# Antibody variants against an SH3 domain-containing protein

The target is an SH3 domain-containing protein: MKIRNNIVRALAASAFGLTLTAAGIATAGTATAASLPKACKGNVWVEPQKQVADTAVNLRSGPGTKYTSKGILYKNTRFSEYCTNWNYNWGYGKVASGPNKGKWGWVSTFHLHY

The starting antibody Fv, numbered sequentially along each chain: VH: QVQLQESGPGLVKPSETLSLTCTVSGFSGRYYNDHWVRQAPGKGLEWLGVINSSGDTSYNTPFTSRLTISVDTSKNQFSLKLSSVTAADTAVYYCARRDYNYNAHWGQGTLVTVSS VL: EIVLTQSPDFQSVTPKEKVTITCRASQSVEISLHWYQQKPDQSPKLLIKHISTLVSGIPSRFSGSGSGTDFTLTINSLEAEDAATYYCQQNFDKPVTFGQGTKLEIK

All structures and binding outcomes here are computed, not measured.

## Step 1: Phenylalanine in place of heavy-chain Tyr100

Problem: Tyr100 packs against target Asn5, Arg9 and Trp45 and hydrogen-bonds to the Asn5 backbone. Does its hydroxyl matter?

Solution: The variant scores level with the start, which remains the incumbent. Phenylalanine rests against target Asn43, Trp45, Thr84 and Tyr88, so new packing may offset the lost contacts.

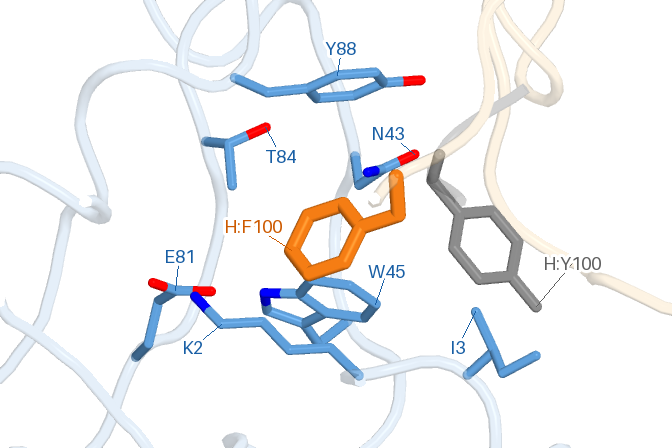
Phenylalanine (orange) in place of heavy-chain Tyr100 (gray), with target residues including Asn43, Trp45 and Tyr88 in blue. Here and below, any dashes link polar atoms that lie close in one sampled model; the description keeps to bonds found in a majority of the models.

## Step 2: Aspartate in place of light-chain Asn91

Problem: Asn91 lies against target Trp86, and its backbone hydrogen-bonds to target Asn87. What does a negative charge do here?

Solution: The change is predicted to boost binding and is carried forward. Aspartate makes the same contacts, which leaves the gain unexplained.

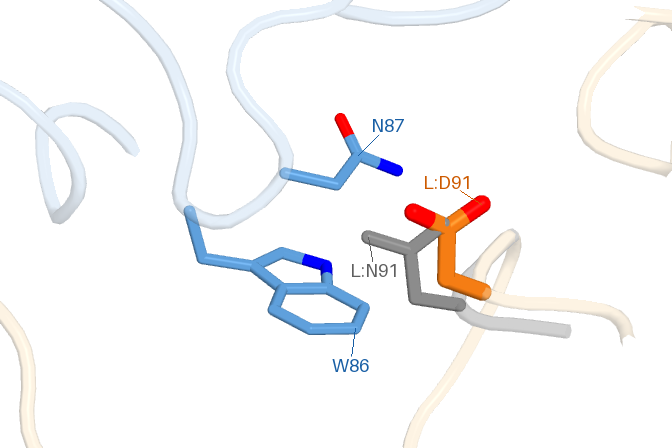
Aspartate in place of light-chain Asn91, with target Trp86 and Asn87.

## Step 3: Leucine in place of heavy-chain Tyr31

Problem: Tyr31 sits against target Asn43 and Trp45. Can an aliphatic side chain do its job?

Solution: Predicted binding hardly moves, and tyrosine stays. Leucine meets the same residues in a shifted pose, suggesting that the ring is dispensable.

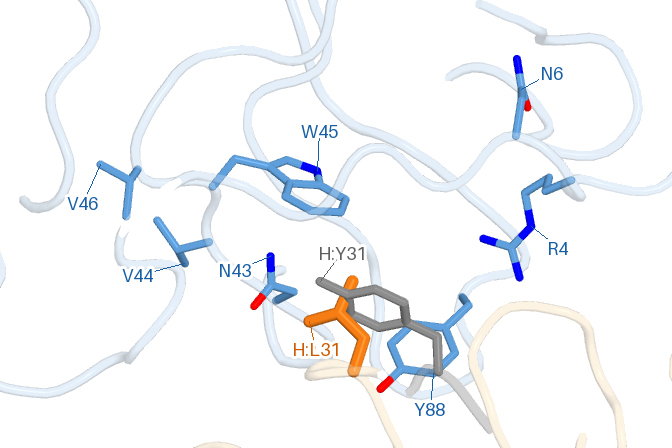
Leucine in place of heavy-chain Tyr31, with target Asn43 and Trp45.

## Step 4: Valine in place of light-chain Asp91

Problem: Asp91 contacts target Trp86 and, through its backbone, Asn87. How does a small hydrophobic residue compare?

Solution: It scores below the incumbent and is dropped. The local contacts persist, but the pose moves, adding hydrogen bonds from heavy-chain Asn33 and Asn101 to target Tyr88 and Arg4, respectively. Valine's branching next to the backbone may fit this loop poorly.

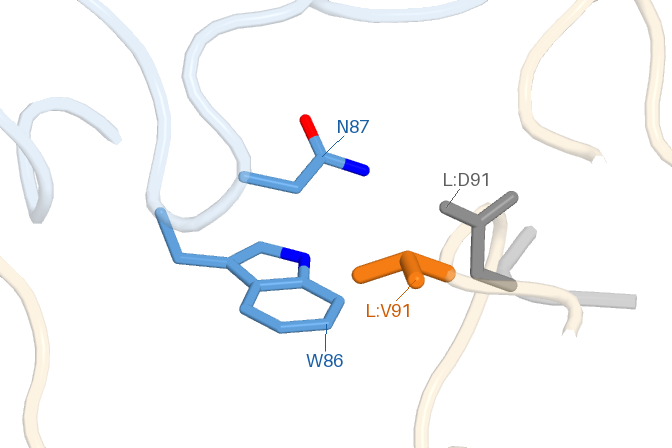
Valine in place of light-chain Asp91, with target Trp86 and Asn87.

## Step 5: Proline in place of light-chain Glu30

Problem: Glu30 leans on target Thr65 and hydrogen-bonds to its side chain and backbone. What follows from a rigid ring here?

Solution: The variant scores far below the incumbent, so glutamate stays. No reliable pose emerges. Proline's side chain cannot form those hydrogen bonds, a plausible cause.

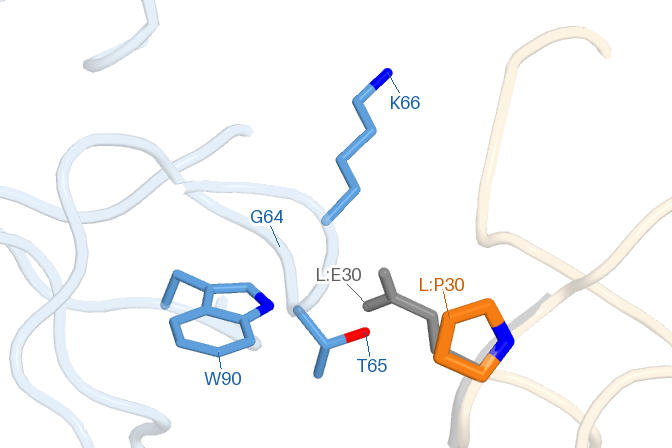
Proline in place of light-chain Glu30, overlaid on the earlier pose, with target Thr65 and Lys66.

## Step 6: Lysine in place of light-chain Ser32

Problem: Ser32 hydrogen-bonds to target Asn89. How does a longer, positively charged donor fare?

Solution: It gives a far poorer predicted binder and is set aside. The pose is too uncertain to assign contacts, though lysine may be too long for serine's space.

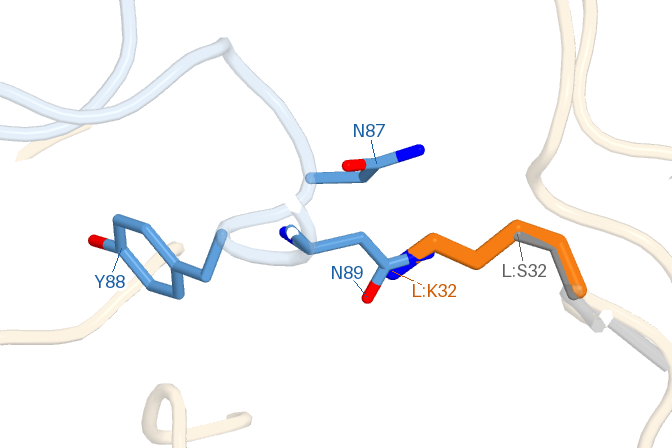
Lysine in place of light-chain Ser32, overlaid on the earlier pose, with target Asn87, Tyr88 and Asn89.

## Step 7: Arginine in place of heavy-chain Ser53

Problem: Ser53 has no consistent partner on the target. Can arginine reach one?

Solution: The variant roughly ties with the incumbent, which stands. Arginine also finds no lasting contact, probably because this position lies outside the interface.

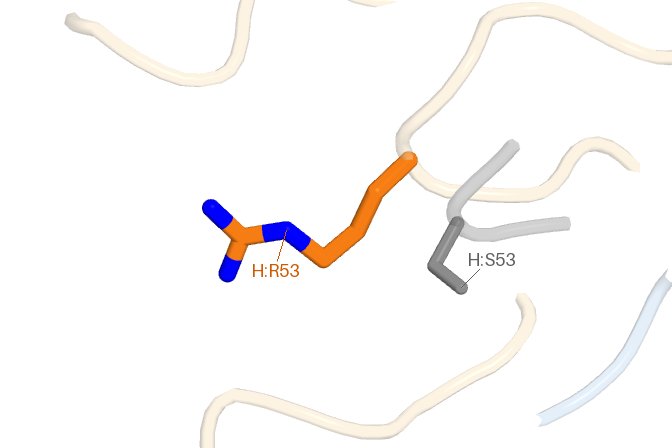
Arginine in place of heavy-chain Ser53, with the old binder overlaid on the new pose.

## Step 8: Phenylalanine in place of heavy-chain Asn33

Problem: Asn33 hydrogen-bonds to the backbone of target Trp86. Is an aromatic ring a fair exchange?

Solution: The change is predicted to diminish binding, and asparagine stays. The ring packs against target Gly42, Trp86 and Tyr88 in an altered pose, which apparently fails to repay the lost hydrogen bond.

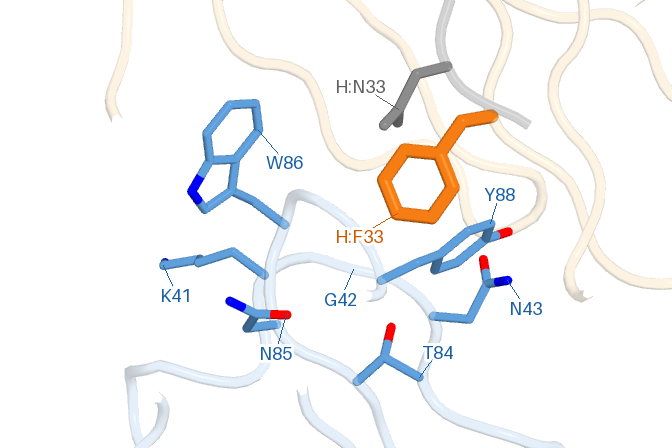
Phenylalanine in place of heavy-chain Asn33, with target Gly42, Trp86 and Tyr88.

## Step 9: Leucine in place of light-chain Asp91

Problem: Asp91 still touches target Trp86 and bonds through its backbone to Asn87. What about a nonpolar residue of similar shape?

Solution: The two score about alike, and aspartate is retained. Leucine preserves these contacts, so charge seems unnecessary. Like aspartate, it branches farther from the backbone than valine does, which may suit the site.

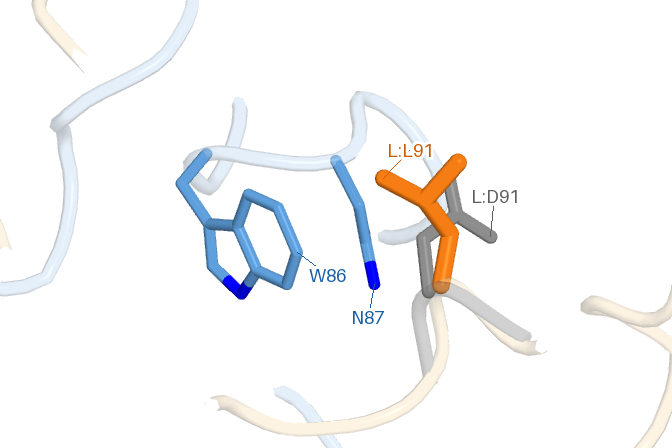
Leucine in place of light-chain Asp91, the old binder overlaid on the new pose, with target Trp86 and Asn87.

## Step 10: Arginine in place of heavy-chain Tyr100

Problem: In the incumbent, Tyr100 rests on target Trp45 and Tyr88. What does a positive charge bring?

Solution: Predicted binding is essentially unchanged, and tyrosine stays. Arginine keeps the Trp45 contact and forms a salt bridge with target Glu81. The pose shifts, and the heavy-chain Asn33 backbone bonds to target Tyr88. These additions may merely balance the lost ring packing.

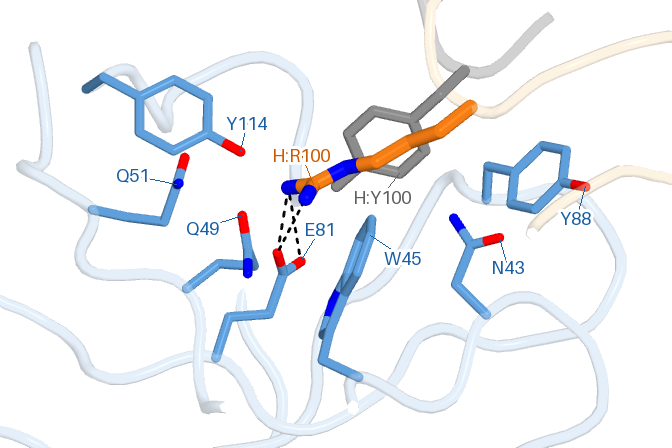
Arginine in place of heavy-chain Tyr100, with target Trp45, Glu81 and Tyr88.

## Step 11: Proline in place of heavy-chain Tyr100

Problem: Tyr100 offers target Trp45 and Tyr88 a broad ring. How does a compact one that constrains the backbone compare?

Solution: This variant scores above the incumbent and replaces it. The pose adjusts, with proline against target Asn43 and Tyr88 and its backbone hydrogen-bonded to target Asn6. A smaller side chain may let the loop settle more favorably.

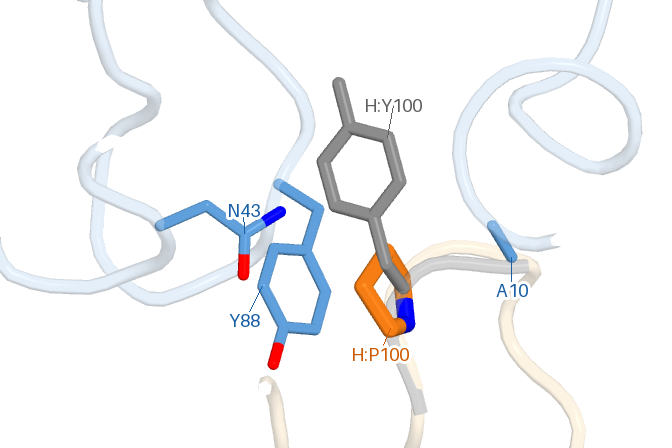
Proline in place of heavy-chain Tyr100, the old binder overlaid on the new pose, with target Asn43 and Tyr88.

## Step 12: Isoleucine in place of heavy-chain Pro100

Problem: Pro100 touches target Asn43 and Tyr88 and bonds through its backbone to Asn6. Is its rigidity needed?

Solution: Isoleucine scores about the same, and proline stays. It keeps the backbone bond and packs against target Asn6, Trp45 and Tyr88, while other binder residues pick up target Met1 and Ile3. Modest size and nonpolar character may matter more than rigidity.

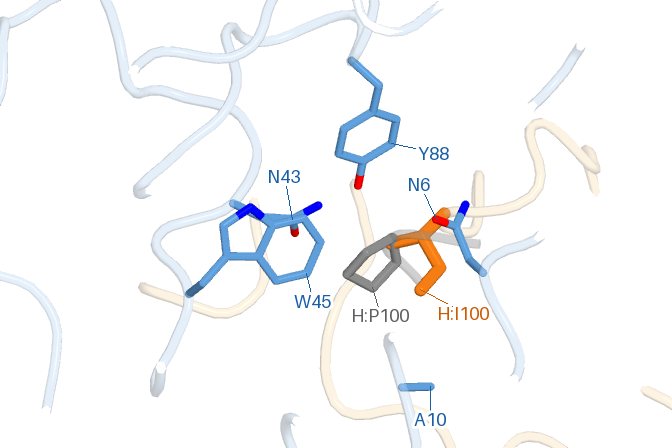
Isoleucine in place of heavy-chain Pro100, with target Asn6, Trp45 and Tyr88.

## Step 13: Serine in place of heavy-chain Tyr31

Problem: Tyr31 now hydrogen-bonds to the backbones of target Val44 and Val46 while lying against Asn43 and Trp45. What happens when it shrinks?

Solution: The prediction barely changes, and the incumbent holds. Serine touches and hydrogen-bonds to target Asn43 in a shifted pose, perhaps compensating for the lost contacts.

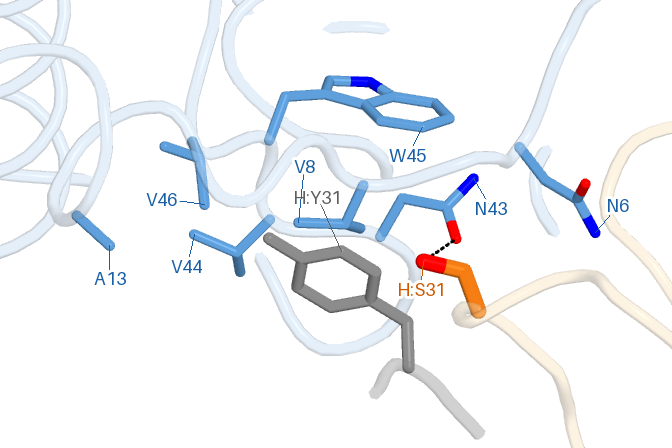
Serine in place of heavy-chain Tyr31, with target Asn43, Val44, Trp45 and Val46.

## Step 14: Asparagine in place of light-chain Glu30

Problem: Glu30 retains its packing and hydrogen bonds with target Thr65. Can a shorter, neutral polar residue substitute?

Solution: The change is predicted to diminish binding sharply and is discarded. The complex cannot be modelled with confidence. Together with the proline result, this suggests that glutamate's reach, charge or both are needed.

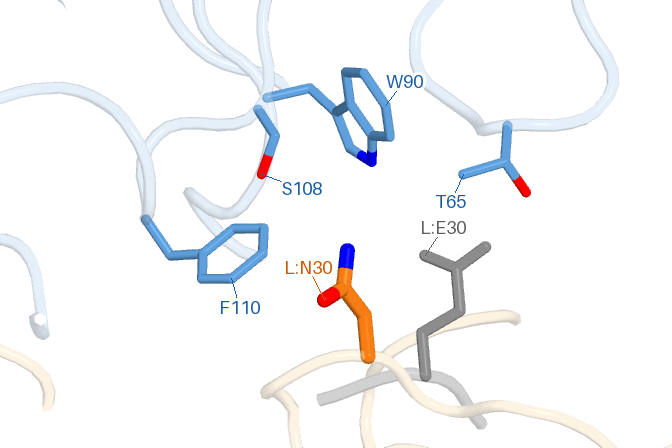
Asparagine in place of light-chain Glu30, with target Thr65, Trp90 and Phe110.

## Step 15: Asparagine in place of light-chain Phe92

Problem: Phe92 only grazes target Trp86 and Asn87. Does a small amide make a difference?

Solution: The variant is a far better predicted binder and becomes the incumbent. Asparagine brushes the same residues just as lightly, so contacts do not explain the gain.

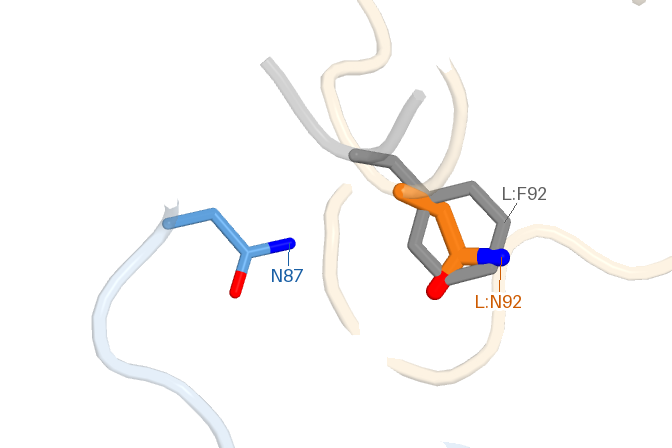
Asparagine in place of light-chain Phe92, with target Asn87.

## What the predictions favor

The best design combines heavy-chain Pro100 with light-chain Asp91 and Asn92. It scores far above the start, with a confidently predicted interface.

Its sequence: VH: QVQLQESGPGLVKPSETLSLTCTVSGFSGRYYNDHWVRQAPGKGLEWLGVINSSGDTSYNTPFTSRLTISVDTSKNQFSLKLSSVTAADTAVYYCARRDPNYNAHWGQGTLVTVSS VL: EIVLTQSPDFQSVTPKEKVTITCRASQSVEISLHWYQQKPDQSPKLLIKHISTLVSGIPSRFSGSGSGTDFTLTINSLEAEDAATYYCQQDNDKPVTFGQGTKLEIK

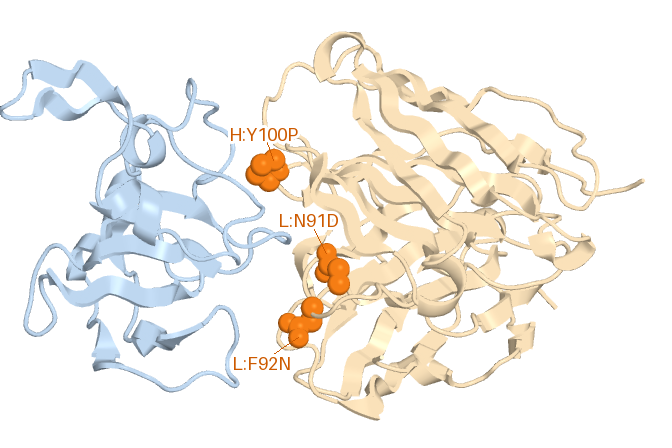
The final complex, with the target pale blue, the binder pale orange and side chains that differ from the start as orange spheres.

The predictions favor keeping specific polar contacts with the target's loops: light-chain Glu30 with target Thr65, light-chain Ser32 with target Asn89, and heavy-chain Asn33 with the target Trp86 backbone. Other modelled contacts are untested: heavy-chain Asn52 and Asp56 hold target Lys41, light-chain Ile31 and His50 meet target Phe110, and light-chain Lys94 lies on target Trp86.

At heavy-chain position 100, beside target Tyr88, they favor compact, nonpolar proline or isoleucine. They prefer aspartate or leucine at light-chain position 91, against target Trp86, and asparagine over phenylalanine at light-chain position 92. Heavy-chain positions 31 and 53 tolerate the changes tried.

They argue most strongly against proline or asparagine at light-chain position 30 and lysine at light-chain position 32, and also against valine at light-chain position 91 and phenylalanine at heavy-chain position 33, even though those last two add contacts.